Side-chain changes in a nanobody designed against a Flavobacteriaceae endonuclease

The target was an endonuclease from Flavobacteriaceae, possibly a single domain of it. The site combined strands, neighbouring loops and a short stretch of helix. All structures and binding effects described here were computed, and none was measured by experiment.

Target sequence: MTQSKSSSFIIYKAENTQNGFVYVGATKKSIDDRKKDHLKKSKKGKSYAFQNAIATYGAEVFRWEQIDTAVSTNELAKKEKEYILEYNSKEQGYNSDSGGGIQKTVYQYDMLTGVLVNKYSNLTLAGALVDLNKQDLSSVCLSVNKVCKGFYWTYGCYDKFPLAKDKRRKKVAQYTLEGKLIKEFNSVAEASKYSGCNKTSIAKVCREERKTCGGCFWEYL

Starting nanobody sequence: QVQLQESGGGLVQAGGSLRLSCAASGSISSIEYMGWYRQAPGKEREFVAAITSSGSTVYADSVKGRFTISRDNAKNTVYLQMNSLKPEDTAVYYCAVAEGVYSNSPYWGQGTQVTVSS

The predicted pose of the binder on its target:
């Protein structure tokens, strides 16, 4: 198997044929080159579980197999975590953690324009900018809103970050039961605050899933 | 409620310098983000520079090396030192601030005109 593109990644497993224990790994290199890296490290003394297993059982005991590919480092890290869970290779195998050994690129977008302003090779470097540890910044990257300190933070690479236009802000109109306009609002959230009605109830009236809310009719504009 | 007062705009010759200021006032608990944006006629508003409460800075590629953002946390004021100005820097410059760490609802200034003549 040969690599043809710089953004292509290989996900592989190395199975110990004597006990069935698995190492899940990821690489930009060929599997053969990655084997050589693991073998070199296994001879150096202080090592991780897989390299100790190679030293203990011998390299010839392991069967190496490509199991997937990825087109970005972020996809690779996600898939690696999924396979480590699938093979239980952290708890009953040779993976020292839940995956993501290849650095996740973190992208920073200006919150107001969506323009990419920086990228970082890892969460620790990105977190230094916003004075957050990597766990907190990872939570931001995985959150729905992705906002921290004036920026969007994500593992996704975009030409321009999709601004949260569709999270808004359908305008909503409130009417009396006689059909007279009471007030227009820029969002269901604003209407909820003004009227005291639950956001979900107002939205259901607007979608015609409910007749009224708070003694009023409601329509999207 | 936060109010922003921008100052320091004006007309300047190419190669010249200007220093913009933006002071935030009102009911302010904590300003985590202060930034400068600009909008030329017929163009979208674009990012220029930002500074976090910890002092970390970010610049648009078009202004790196020429513009310097700074802030005075005691005065809730952000500054933009603009050196080596070019005609393409001509725009209305807007200050924006965000109060909370996770806020996506910034306050905007009214804008100050910067005109760079060739």
């Amino acid at each position: 198997m040969t690599q043809s593109k710089s953004s292509s990644f290989i996900i592989y497993k190395a199975e110990n044929t004597q006990n069935g224990f698995v190492y899940v790994g990821a690489t930009k290199k060929s599997i053969d080159d990655r084997k050589k890296d693991h073998l070199k490290k296994s001879k150096k003394g202080k090592s991780y579980a897989f390299q100790n297993a190679i030293a203990t059982y011998g390299a010839e005991v392991f069967r190496w197999e490509q199991i997937d590919t990825a087109v970005s480092t972020n996809e690779l890290a996600k898939k690696e975590k999924e396979y480590i869970l699938e093979y239980n290779s952290k708890e009953q195998g040779y993976n020292s953690d839940s995956g993501g050994g290849i650095q996740k690129t973190v992208y920073q977008y200006d919150m107001l324009t969506g323009v990419l302003v920086n990228k970082y090779s890892n969460l620790t470097l990105a977190g230094a900018l916003v004075d957050l540890n990597k766990q907190d910044l990872s939570s931001v990257c995985l959150s729905v809103n992705k906002v921290c300190k004036g920026f969007y933070w994500t593992y996704g690479c975009y030409d321009k970050f999709p601004l949260a236009k569709d999270k808004r802000r359908k305008k909503v109109a409130q009417y009396t039961l006689e059909g007279k306009l009471i007030k227009e609002f820029n969002s269901v959230a604003e209407a909820s605050k003004y009227s005291g009605c639950n956001k979900t109830s107002i939205a259901k009236v607007c979608r015609e899933e409910r007749k009224t809310c708070g003694g009023c009719f409601w329509e999207y504009l | 409620q936060v109010q922003l007062q921008e100052s320091g705009g004006g007309l300047v010759q190419a190669g010249g310098s200007l220093r913009l200021s933006c002071a935030a006032s009102g009911s302010i608990s904590s300003i985590e983000y202060m930034g400068w944006y600009r909008q030329a006629p017929g163009k979208e508003r674009e990012f220029v520079a930002a500074i976090t409460s910890s002092g970390s800075t970010v610049y648009a590629d078009s202004v790196k090396g020429r513009f310097t953002i700074s802030r005075d946390n005691a005065k809730n004021t952000v500054y933009l030192q603009m050196n080596s100005l070019k005609p393409e820097d001509t725009a209305v410059y807007y200050c924006a601030v965000a109060e909370g760490v996770y806020s996506n609802s910034p306050y905007w200034g009214q804008g100050t005109q910067v005109t760079v003549s060739s």

Residues were numbered sequentially along each chain, without an antibody scheme. Initially, nanobody Y33 and Y37 formed hydrogen bonds with target D110, while framework residues F47 and W108 rested against target V117 and L112, respectively. CDR2 lay near target L129 and F151, and CDR3 ran along target V147 to K149. Each candidate was made from and compared with the baseline, the best design up to that point.

1. Y102F/S103M/P106T weakened predicted binding. In the baseline's CDR3, Y102 had leaned on target C148 and P106 on target L112, while S103 had only grazed target M111 and V147. The candidate could not be placed reliably, and no single change could be blamed. The starting design remained the baseline.

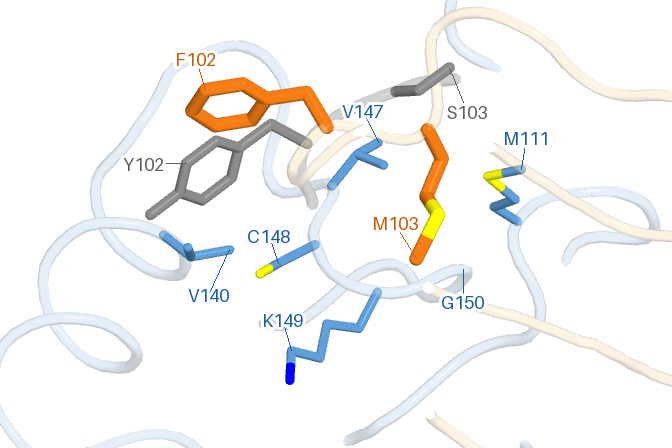
Y102F and S103M near target M111, V147 and C148, with old side chains in gray, new ones in orange and target residues in blue. These views use one predicted model apiece and draw its polar contacts as dashes; the discussion ignores those that don't recur across predictions.

2. With S105R, predicted binding was essentially unchanged. Neither serine nor arginine at this CDR3 position made a lasting contact, so the added positive charge apparently found no partner. The change was not kept.

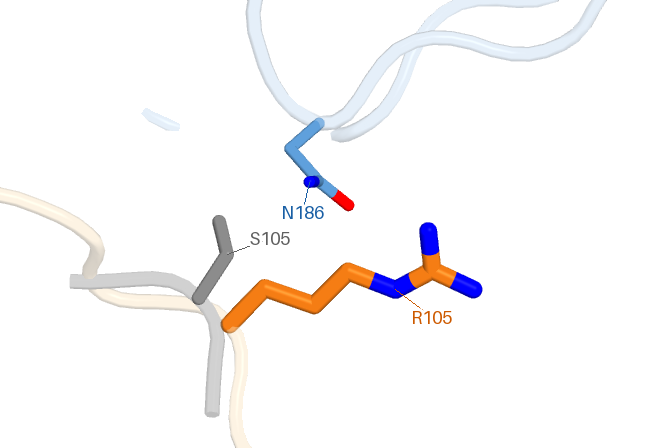
S105R, shown with target N186.

3. Y33D was expected to reduce affinity. The CDR1 tyrosine had hydrogen-bonded to target D110 and lain against K149, G150 and F151. Aspartate removed the ring and may have brought a repelling charge near D110, although no trustworthy pose was available to support this. Tyrosine was retained.

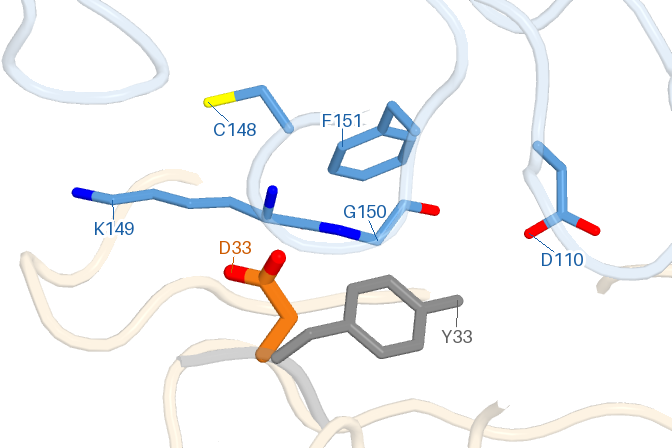
Y33D laid onto the earlier design's pose, with target D110, K149, G150 and F151.

4. S53N left predicted binding about the same. The CDR2 serine had only brushed target K149, suggesting that there was little to lose. The candidate's placement was uncertain, leaving the asparagine's contacts unknown, and the baseline stood.

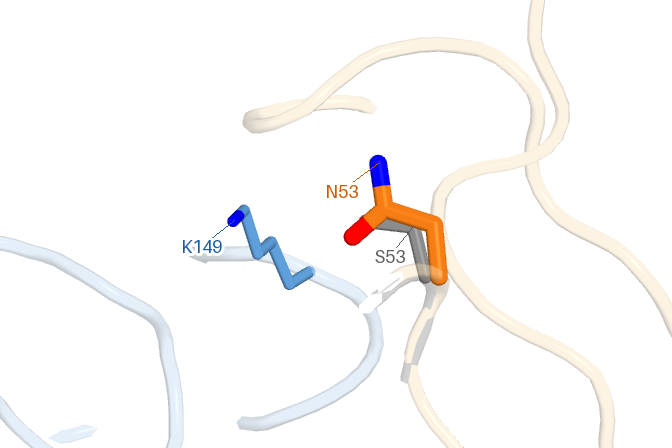
S53N laid onto the earlier design's pose, beside target K149.

5. S56G made no appreciable difference to predicted binding. The CDR2 serine had formed a hydrogen bond with the backbone of target L129, whereas glycine scarcely reached that residue. The bond seemed to contribute little, perhaps because water could replace it. Serine stayed.

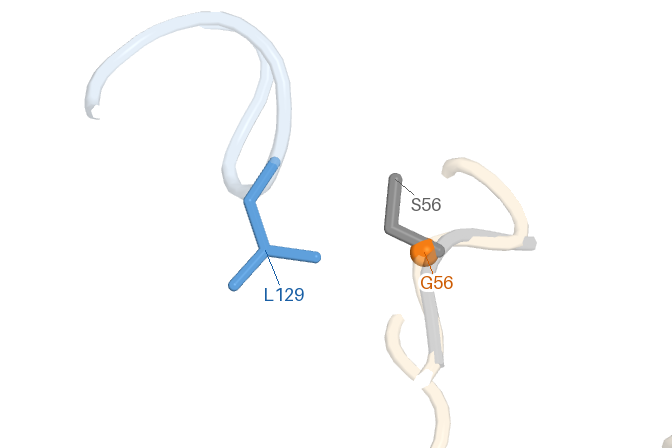
S56G beside target L129, with the old binder laid onto the new pose.

6. For T52I, predicted binding was stronger. Threonine at this CDR2 position had made only marginal contact with target F151, but isoleucine settled against target V130 and K149. A larger, nonpolar side chain plausibly suited the valine and the hydrocarbon portion of the lysine. T52I entered the baseline.

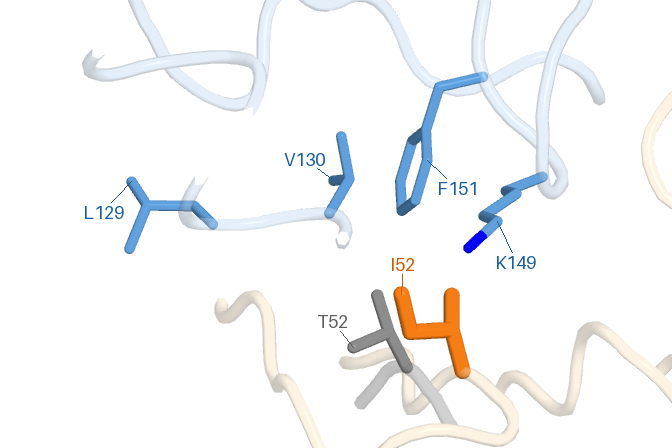
T52I among target L129, V130, K149 and F151.

7. Y102M was about as likely to bind as the baseline, by the model. The tyrosine's contact with target C148 gave way to glancing contacts with target N145 and V147. An aromatic ring therefore appeared dispensable here, but the change was not adopted.

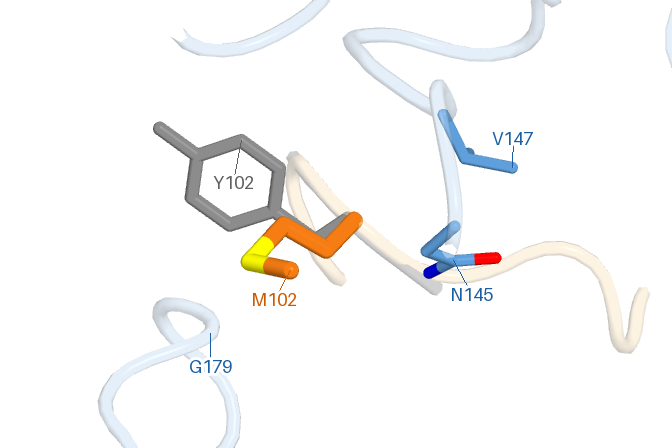
Y102M with target N145 and V147, the old binder laid onto the new pose.

8. Y33Q reduced predicted binding. Glutamine still lay against target K149 and G150 but lost the hydrogen bond to D110 and the contact with F151. Since both a neutral and an acidic replacement had fared worse, the likely common cause was loss of the tyrosine's ring and well-placed hydroxyl. Y33 was kept.

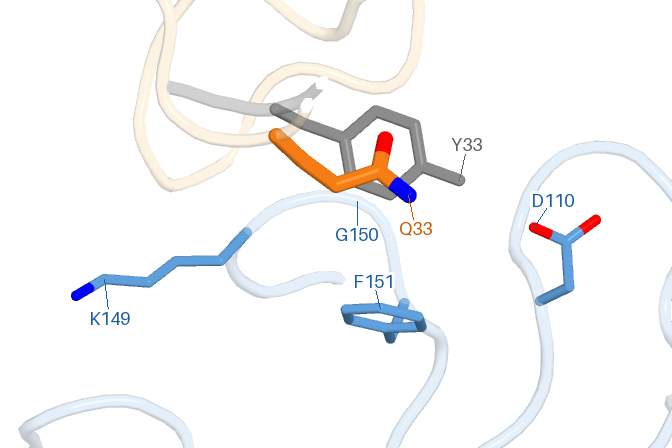
Y33Q with target D110, K149, G150 and F151.

9. V58W was expected to enhance affinity greatly. The CDR2 valine had touched target V117 and F151. Tryptophan preserved both contacts, extended to target Q108 and V130, and made hydrogen bonds with Q108 and Y120. Its broad indole ring, which carries a polar NH, probably suited this mixture of hydrophobic and polar groups. V58W was carried forward with T52I.

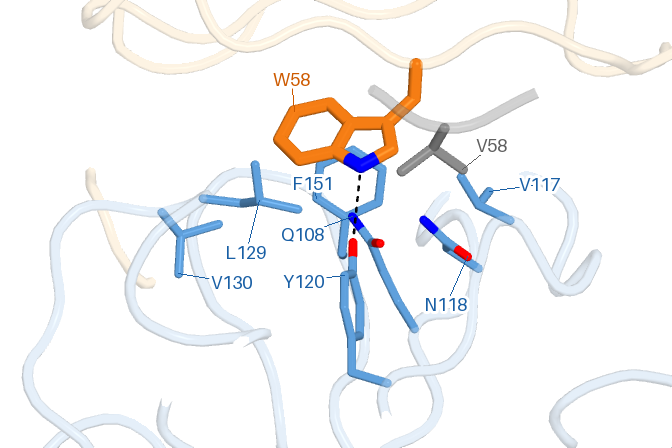
V58W among target Q108, V117, Y120, V130 and F151.

10. After S56N, predicted binding remained much the same. Asparagine hydrogen-bonded to the backbone of target L129 just as serine had. Together with the glycine result, this suggested a position tolerant of small or polar residues. The baseline kept serine.

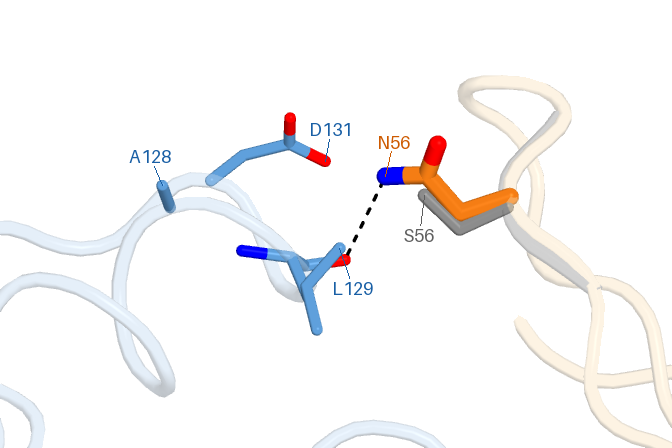
S56N near target A128, L129 and D131.

11. W58G made predicted binding far weaker. Glycine had no side chain to replace the hydrogen bonds with target Q108 and Y120 or to cover V117, V130 and F151. Their loss was the probable cause, although the model found no dependable arrangement for this complex. The change was discarded.

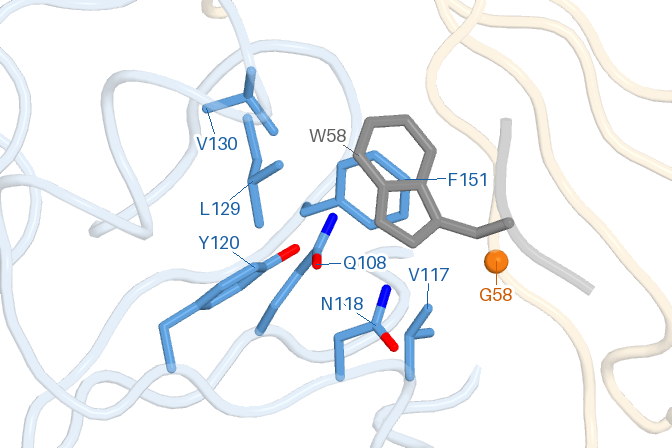
W58G with target Q108, V117, Y120, V130 and F151.

12. S103D was expected to leave affinity roughly unchanged. Like serine, aspartate only skimmed target M111 and V147, so this CDR3 side chain was probably too peripheral for its charge to matter. It was not carried forward.

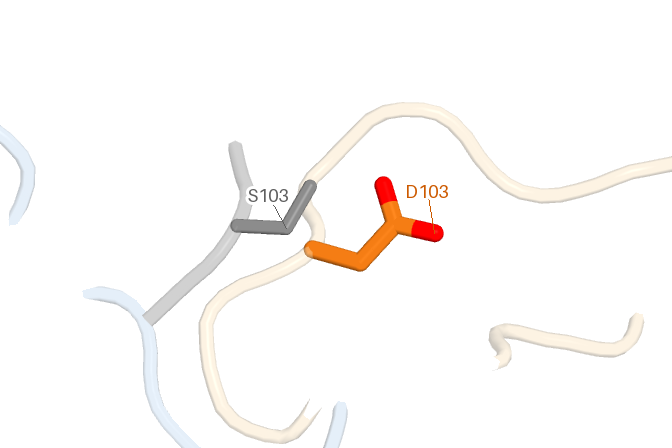
S103D, with no target residue close enough to be drawn.

13. E32D/Y102K/P106A improved predicted binding. In CDR1, the shorter D32 maintained the contact and salt bridge that E32 had made with target K149. In CDR3, position 102 exchanged its contact with target C148 for a backbone hydrogen bond to target N145, and A106 rested on target L112 as proline had. Elsewhere, nanobody V101 and N104 lost close packing with target K149 and V147, respectively. These mixed shifts did not clearly explain the gain, and no change could be credited alone. All three joined the baseline.

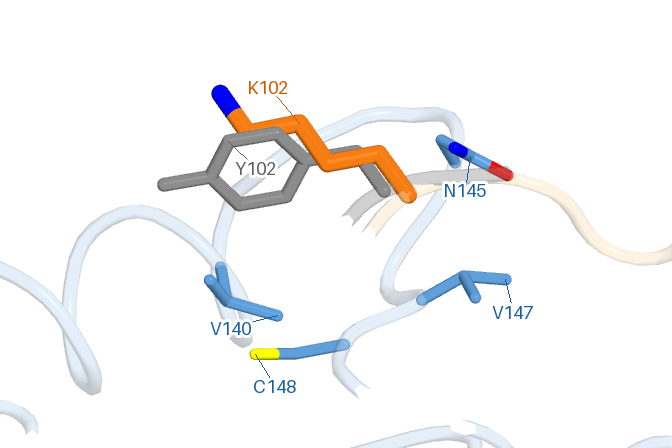
Y102K near target N145, V147 and C148.

14. With W58N, predicted binding was greatly reduced. Asparagine still hydrogen-bonded to target Q108 and touched V117 and F151, but it lost the bond to Y120 and the packing against Q108 and V130. Nanobody A50 gained contact with target F151, while nanobody S54 lost its hydrogen bond to target D131. A small amide apparently could not stand in for the indole, and W58 remained.

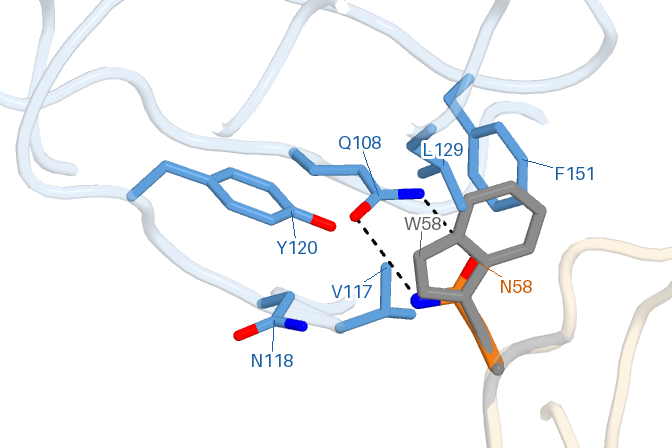
W58N with target Q108, V117, Y120 and F151, the old binder laid onto the new pose.

15. W58Y was far less likely to bind, by the model. Tyrosine lay against target Q108, V117 and F151, but it lacked the V130 contact and both hydrogen bonds. Aromatic character alone thus seemed insufficient, pointing to the particular reach and geometry of tryptophan. The baseline was unaltered.

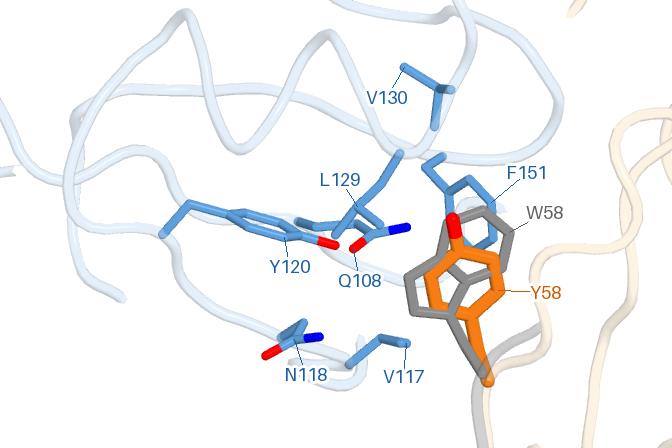
W58Y among target Q108, V117, Y120, V130 and F151.

16. A96I/K102F/N104Q gave weaker predicted binding. Locally, these CDR3 changes added contacts. I96 pressed more closely on target L112, and F102 kept the backbone bond to target N145 while reaching C148. Q104 turned faint contacts into packing with target V147 and a hydrogen bond to Y152, and nanobody V101 again lay against target K149. However, nanobody Y33 lost its hydrogen bond to target D110, and I52 lost its packing with target V130. A bulkier CDR3 may have disturbed more valuable interactions elsewhere, but the three effects could not be separated. None of the changes was kept.

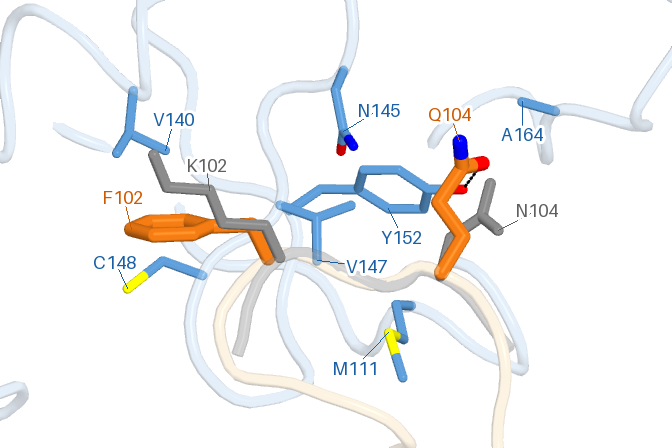
N104Q and K102F with target N145, V147, C148 and Y152.

17. V101I had no clear effect on predicted binding. Both residues linked CDR3 to target K149 through a hydrogen bond between the two backbones, which presumably gained nothing from an extra side-chain carbon. Valine was retained.

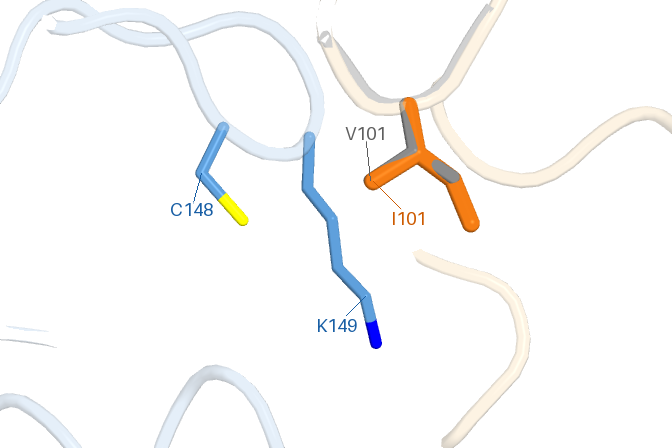
V101I beside target C148 and K149, with the old binder laid onto the new pose.

The best design overall was candidate 13, which carried E32D/T52I/V58W/Y102K/P106A. Its predicted binding was far stronger than that of the starting nanobody, and its interface was modelled with confidence.

Final nanobody sequence: QVQLQESGGGLVQAGGSLRLSCAASGSISSIDYMGWYRQAPGKEREFVAAIISSGSTWYADSVKGRFTISRDNAKNTVYLQMNSLKPEDTAVYYCAVAEGVKSNSAYWGQGTQVTVSS

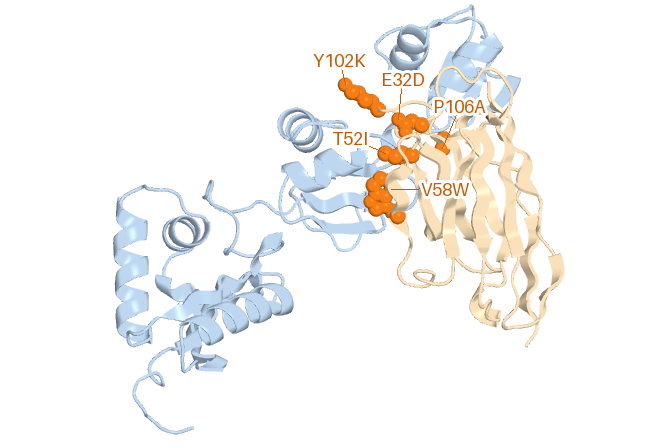
The whole final complex, with the target in pale blue, the binder in pale orange and the side chains that differ from the start as orange spheres.

The predictions favoured, above all, tryptophan at nanobody position 58, where it covered target V117, V130 and F151 and hydrogen-bonded to Q108 and Y120. They also favoured a nonpolar isoleucine at 52, against target V130 and K149, and tyrosine at 33, spanning target D110 and F151. Framework residues Y37, F47 and W108 supplied aromatic contacts around target D110 and L112, nanobody E44 paired with target K160, and S54 bonded to target D131, although none of these was varied. An acidic residue at 32 paired with target K149, but D32, K102 and A106 were supported only as a set.

Nanobody positions 53, 56, 101, 102, 103 and 105 accepted the single changes tried without predicted benefit. The predictions argued against replacing W58, even with tyrosine, and against shorter polar or acidic residues at 33. They also disfavoured a set of extra CDR3 contacts that came with the loss of interactions made by Y33 and I52.